Engineer: The target is the ricin B-type lectin domain of human polypeptide N-acetylgalactosaminyltransferase 10.

Target sequence: AAWGEIRNVGTGLCADTKHGALGSPLRLEGCVRGRGEAAWNNMQVFTFTWREDIRPGDPQHTKKFCFDAISHTSPVTLYDCHSMKGNQLWKYRKDKTLYHPVSGSCMDCSESDHRIFMNTCNPSSLTQQWLFE

Starting minibinder sequence: METRAERRLRLAVEEAERRHPVSLEDFRRRGPDDEEKEDAREFLLNQQREADPGPATPAEEAEFNRLAAELL

Predicted complex (target, then binder):
């Protein structure tokens, strides 16, 4: 399983929980690894589990919150993990996309407004390429 | 006649399959472990609270849990 920060190739920025409440969207923020360990550990560390869901935390301390997307263009949010796949199922493909089979879309982002959202898959788009380290 | 627990479970499953889109059939086919079943049960419990709010008696809670266990 992959774990660590989820860094966007196109922007150099990281997925971040921003201390948001359950149901809040993930944000795109400056990566803080090496510059703010508490912030990094609390907001920018994720695990792609063997169940193929993505959860905040390292493999031994994951929270039971899962990346969730409700449509082919929706934000990506954190939701209670239900273990029934659906909107919480992700495939990290060899082209570095985070593919969402239920919607047929890929995780994308916009640096200008800090959004992380679902979009039509385009493996050539650098904003749809993610490094899970 | 459908009991309240039966109605709540039916509505919870309908909502889950429509909005989240999960498949109860696929879930059962995969052979879920006890942790996965508990996650699914908690999820269905939350869905029924939205669909049919209001307090449940201990008997209604017990029946819901029994029915959900049989289903999952």
């Amino acid at each position: 399983a992959a774990w660590g920060e989820i860094r966007n190739v196109g922007t150099g920025l990281c997925a971040d929980t921003k201390h948001g409440a359950l149901g809040s969207p993930l944000r795109l923020e400056g990566c803080v690894r090496g510059r703010g360990e508490a912030a990094w550990n609390n907001m920018q560390v994720f695990t792609f589990t063997w169940r193929e869901d993505i959860r905040p935390g390292d493999p031994q301390h994951t929270k039971k919150f899962c990346f969730d997307a409700i449509s082919h263009t929706s934000p990506v949010t954190l939701y209670d993990c239900h273990s029934m796949k659906g909107n919480q199922l992700w495939k990290y493909r060899k082209d570095k996309t985070l593919y969402h089979p239920v919607s047929g879309s890929c995780m994308d982002c916009s640096e200008s407004d800090h959004r992380i959202f679902m979009n039509t898959c385009n493996p050539s788009s650098l904003t749809q390429q993610w490094l899970f380290e | 006649m459908e009991t309240r627990a039966e109605r709540r479970l039916r509505l919870a499953v309908e909502e889950a399959e429509r909005r989240h889109p999960v498949s109860l059939e696929d879930f059962r086919r995969r052979g879920p472990d006890d942790e996965e079943k508990e996650d699914a049960r908690e999820f269905l419990l939350n869905q029924q609270r939205e669909a049919d709010p209001g307090p449940a008696t201990p008997a209604e809670e017990a029946e819901f849990n029994r029915l959900a266990a049989e289903l999952l």

All structures and binding outcomes here are computed predictions, not experimental measurements.

What does R30Y, in the binder's second helix, do?

Analyst: It is expected to reduce affinity sharply. R30 lies against target K85 even though both are positive. Tyrosine removes that repulsion, yet the candidate has no reliable placement on the target, so its contacts cannot explain the loss. The starting design remains the parent sequence.

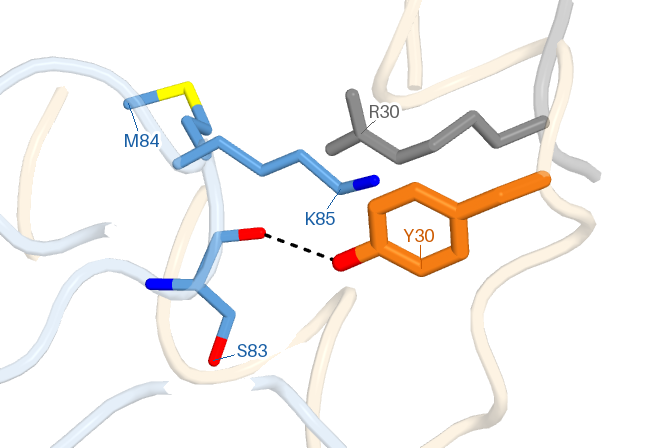
R30Y near target S83, M84 and K85, with the old side chain gray, the new one orange and target residues blue. These views use one predicted model apiece and draw its polar contacts as dashes; some don't hold up in repeat predictions, and the text doesn't count them.

Engineer: What about E15R, in the first helix?

Analyst: Predicted affinity falls steeply, and E15 stays. This glutamate has no consistent target contact, but reversing its charge leaves the binding mode uncertain. The effect may be indirect, through the binder's fold or overall charge.

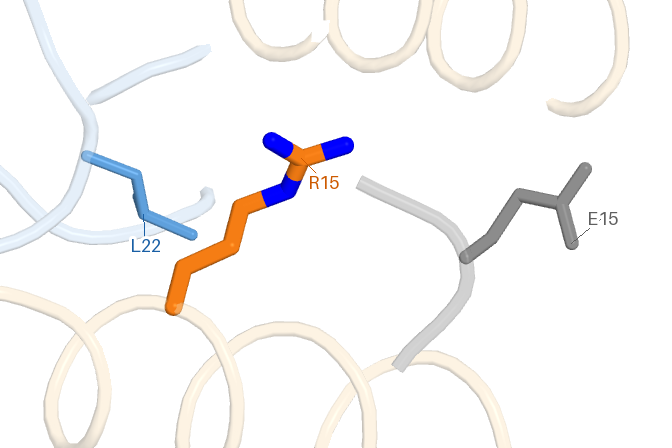
E15R with target L22, the old binder superimposed on the new pose.

Engineer: How does F27Q, in the second helix, fare?

Analyst: It is computed to be highly unfavorable, so F27 is retained. The ring rests on target M84, a good nonpolar partner, whereas with glutamine no dependable complex emerges. A flexible polar amide probably cannot supply the same hydrophobic cover.

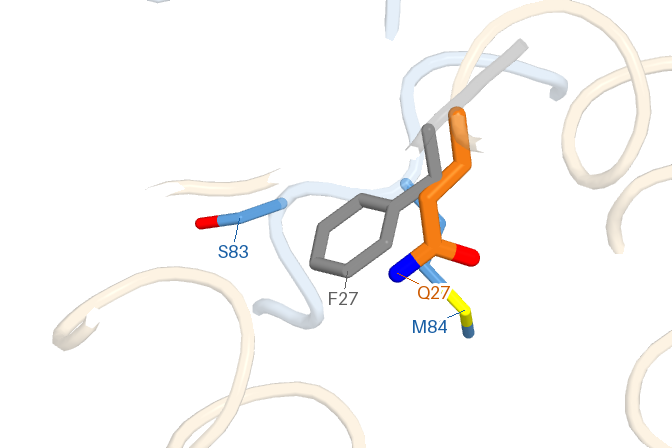
F27Q beside target S83 and M84.

Engineer: And N46R, in the third helix?

Analyst: Predicted affinity is about the same. N46 only grazes target D80, while the longer arginine forms a salt bridge with it and lies against target Y79. Elsewhere, binder P21 shifts from target V102 toward I70 and N87, and binder E36 loses its packing against target R51. The new ion pair brings no net advantage, and the parent sequence stands.

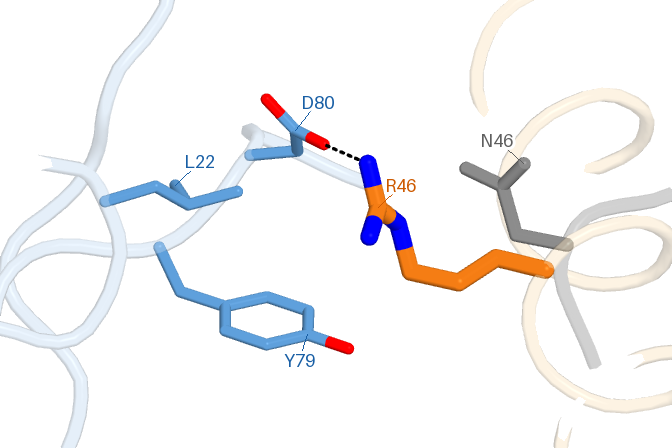
N46R with target L22, Y79 and D80.

Engineer: What happens with V22W, in the loop after the first helix?

Analyst: It is expected to hurt badly. The compact valine sits against target M84, and with tryptophan the binder cannot be placed with confidence. The large ring may simply not fit there. V22 stays.

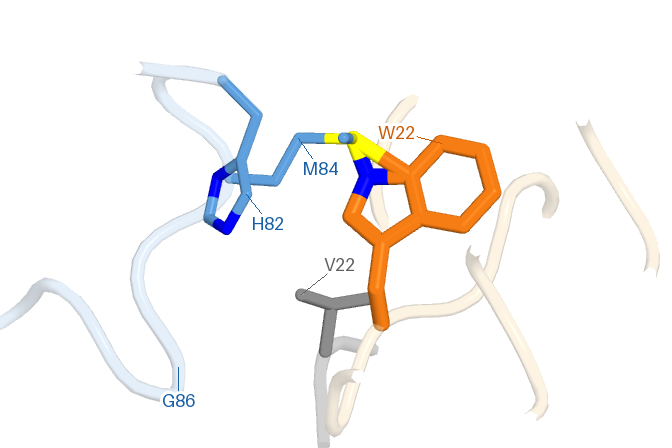
V22W near target H82, M84 and G86.

Engineer: What does P21H/E42R/N46R do, spanning that loop and the third helix?

Analyst: It is expected to enhance affinity, and becomes the parent sequence. H21 keeps proline's contact with target V102 and adds a hydrogen bond to target N87, which a proline side chain cannot make. R46 again reaches target Y79 and D80. Position 42, previously without a steady partner, now puts a positive charge near target K64, hardly an obvious benefit. The backbone of binder R19 also gains a hydrogen bond to target N87, and binder Q47 gains one to target Y79. N46R alone is neutral, which suggests the other replacements matter, but none can be credited individually.

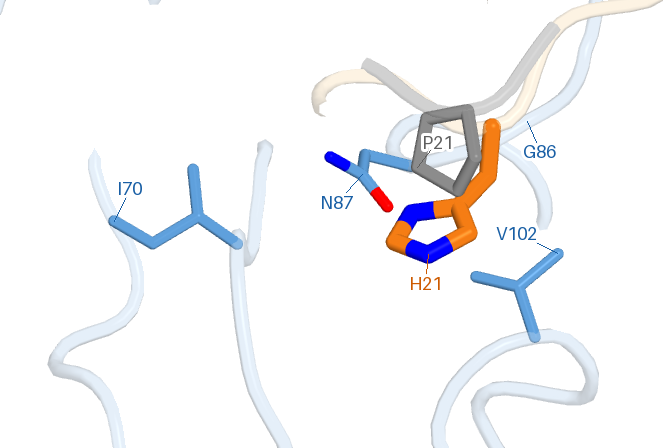
P21H among target I70, G86, N87 and V102.

Engineer: How does D39Q, in the third helix, compare with this parent sequence?

Analyst: It is computed to be roughly neutral and is not adopted. Glutamine gives up aspartate's salt bridge to target K64 but still touches target H82 and hydrogen bonds to S83. Binder F43 gains contact with target M84, while binder H21 loses its hydrogen bond to target N87. The charge at 39 appears dispensable when a polar group remains.

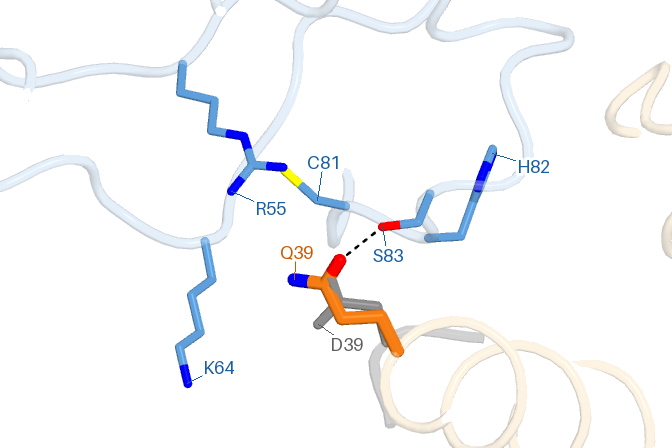
D39Q with target R55, K64, C81, H82 and S83.

Engineer: What about E35W, a turn earlier in that helix?

Analyst: Predicted affinity falls, so E35 remains. Its salt bridge with target K64 gives way to tryptophan lying against target R51 and R55. Despite added contacts elsewhere, including binder L24 against target M84, a bulky aromatic seems to suit this basic patch less well than an acid.

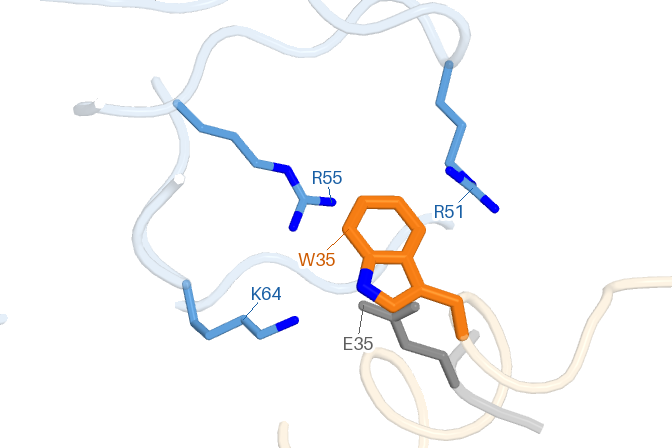
E35W beside target R51, R55 and K64.

Engineer: And E36Y, at the neighboring position?

Analyst: That is expected to reduce affinity greatly, and E36 is kept. Glutamate lies along target R51 and S83 and pairs with the arginine's charge. Tyrosine touches both and reaches target W50, but forfeits the salt bridge. Farther off, binder H21 loses its hydrogen bond to target N87 and its contact with V102. The acid may help position the whole binder.

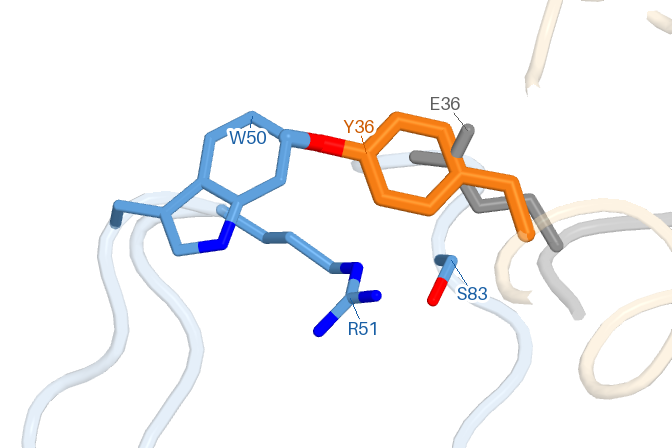
E36Y with target W50, R51 and S83.

Engineer: What comes of A40T, in the middle of the third helix?

Analyst: It is computed to be unfavorable. A40 nestles against target M84, with its backbone hydrogen bonded to that of target H82. Threonine still meets M84 but bonds to the H82 backbone through its side chain. Alanine stays; it probably allows a closer approach and supports the helix better than a branched residue.

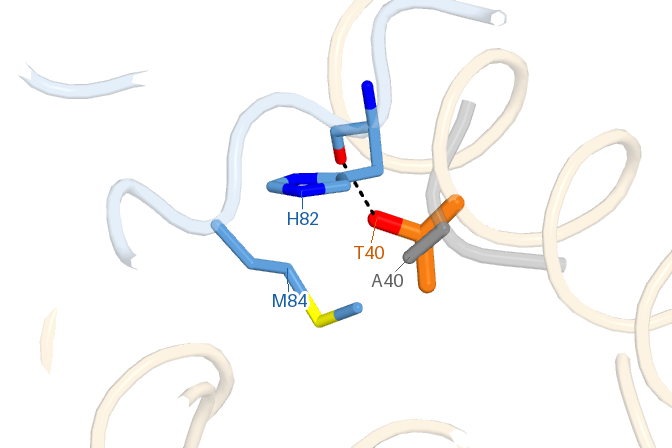
A40T next to target H82 and M84.

Engineer: How does R19H, near the end of the first helix, fare?

Analyst: Predicted affinity rises slightly, and H19 joins the parent sequence. Either residue hydrogen bonds to target N87 through its backbone, so the side chain gains no direct partner. Binder F43 picks up contact with target M84, but that also occurs with D39Q and A40T, leaving the small gain without a clear explanation.

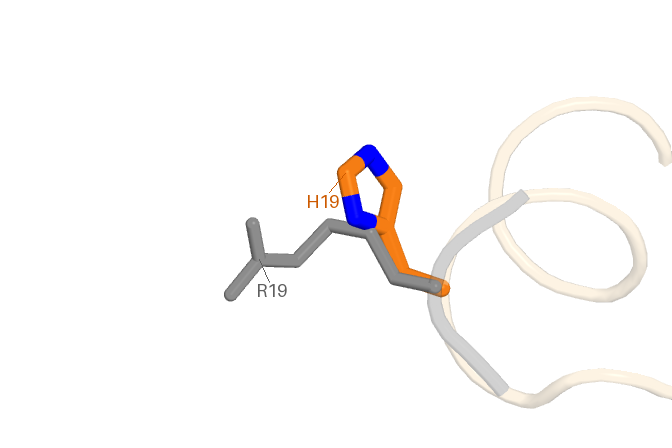
R19H in the binder, with no target residue close enough to be drawn.

Engineer: What does E36D do in the third helix?

Analyst: Predicted affinity barely changes. The shorter acid keeps the salt bridge to target R51 and adds a hydrogen bond to target S83, but no longer lies along the arginine. Binder E35 also loses its bridge to that arginine. Gains and losses may cancel, and the parent sequence keeps E36.

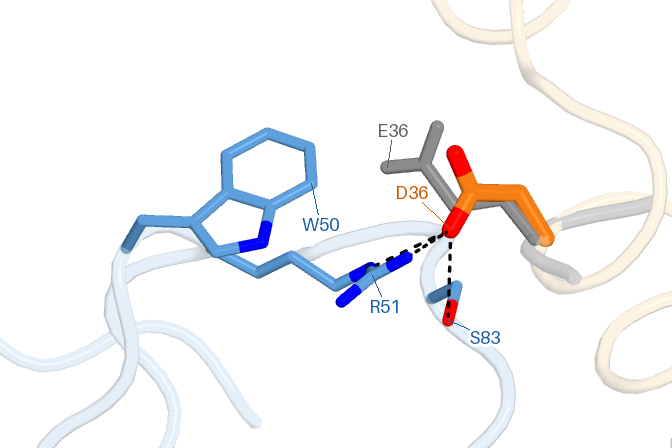
E36D near target W50, R51 and S83.

Engineer: And V22N, back in the loop?

Analyst: It is expected to make little difference and is not carried forward. Asparagine preserves valine's contact with target M84 and adds a hydrogen bond to target H82, while binder F43 slips off the methionine. A modest polar side chain appears to be tolerated here, though the extra bond yields no overall benefit.

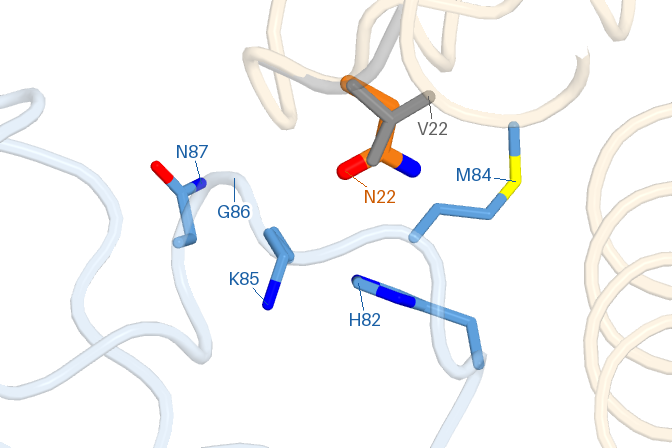
V22N among target H82, M84, K85, G86 and N87.

Engineer: What about V22T at the same position?

Analyst: It is expected to help slightly, and T22 enters the parent sequence. Threonine has valine's branched shape, with a hydroxyl replacing a methyl, and rests on target M84 as valine does. The unchanged contacts do not explain the gain, but the variants at 22 together suggest that compact size matters more than strict hydrophobicity.

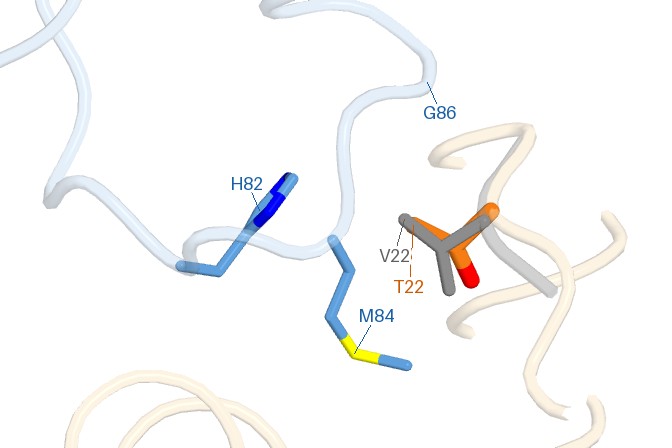
V22T with target H82, M84 and G86.

Engineer: How does H21G/T22V/E35D compare, changing the loop and the third helix together?

Analyst: Predicted affinity stays about level. Glycine only brushes target G86, N87 and V102, giving up histidine's hydrogen bond and packing. Valine keeps threonine's contact with target M84. Aspartate has no steady partner, whereas E35 bridges to target R51 and K64. The backbone of binder H20 gains a hydrogen bond to target N87, but it is unclear why so many losses cost so little. The individual effects cannot be separated, and the parent sequence is unchanged.

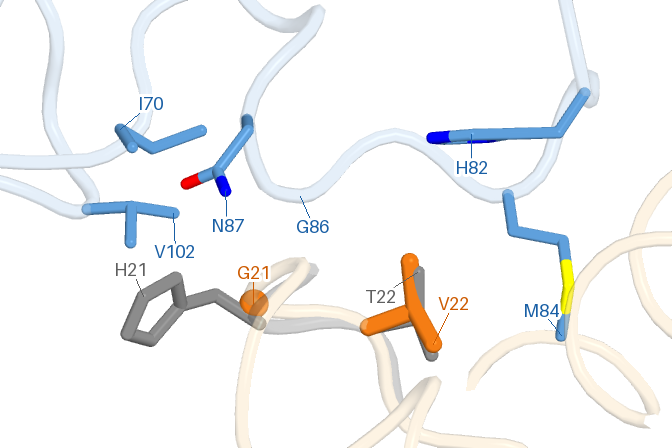
H21G/T22V with target I70, H82, M84, G86, N87 and V102.

Engineer: What does E36D do now that the parent sequence carries T22?

Analyst: Here it is computed to be unfavorable, so E36 stays. Aspartate again bridges to target R51 and hydrogen bonds to S83, without glutamate's packing along the arginine, and binder E35 again loses its bridge there. This time binder R30 also loses its packing against target K85. That may contribute, though the cause is uncertain: a replacement that is neutral in one sequence can be costly in a close relative.

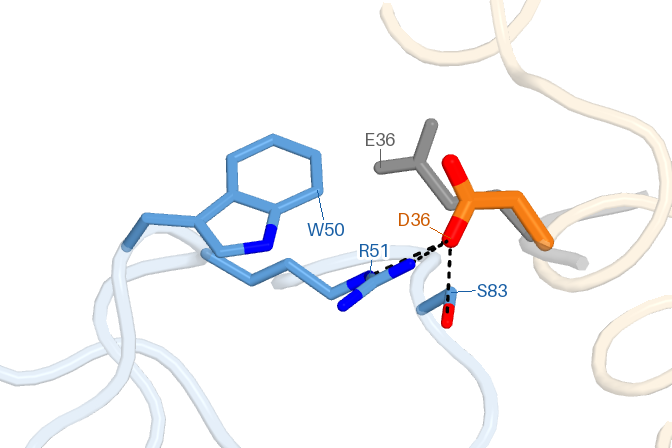
E36D alongside target W50, R51 and S83.

Engineer: And Q47L, farther along the third helix?

Analyst: Predicted affinity rises, and L47 is carried forward. Glutamine hydrogen bonds to target Y79, whereas leucine makes only glancing contact with it, so the contacts do not account for the gain. Leucine may stabilize the helix or cost less to remove from water.

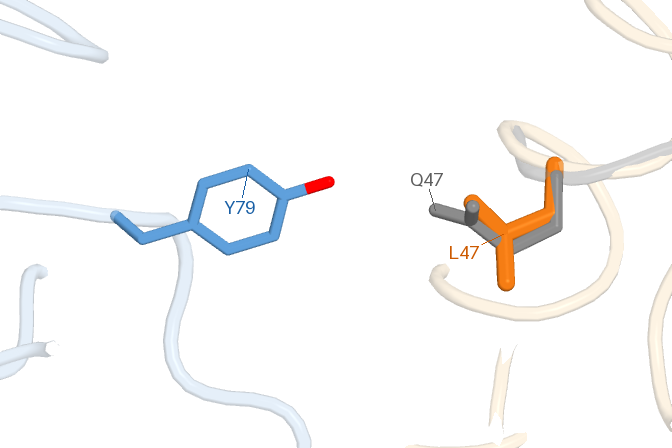
Q47L beside target Y79.

Engineer: Which candidate is best overall?

Analyst: The one carrying R19H/P21H/V22T/E42R/N46R/Q47L. It is computed to be far more favorable than the starting design, and its interface is predicted with confidence.

Its sequence is: METRAERRLRLAVEEAERHHHTSLEDFRRRGPDDEEKEDARRFLLRLQREADPGPATPAEEAEFNRLAAELL

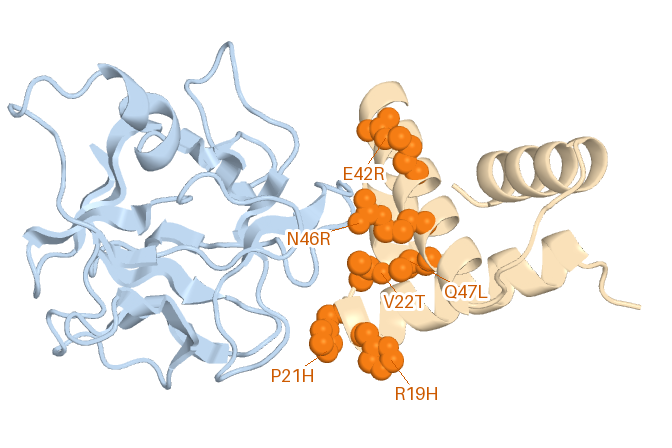
The whole final complex, with the target pale blue, the binder pale orange and side chains that differ from the start as orange spheres.

Engineer: What does this target want from a binder?

Analyst: The predictions favor close packing around target M84, supplied by a compact residue at binder position 22, preferably threonine, along with F27, A40 and F43. They also favor acids facing target R51 and K64, from binder D33, E35, E36 and D39. Glutamate is the safest choice at 36, while the salt bridges from 35 and 39 appear more negotiable.

Binder residues 19 to 21 hold target N87, largely through backbone hydrogen bonds, with histidine slightly preferred at 19. Binder R46 pairs with target D80, though it is favored only as part of a combined replacement, and leucine is preferred to glutamine at 47.

The predictions argue against bulky aromatics at binder positions 22, 35 and 36, glutamine at 27 and threonine at 40. They also favor keeping binder E15 and R30, whose value is not evident from their contacts.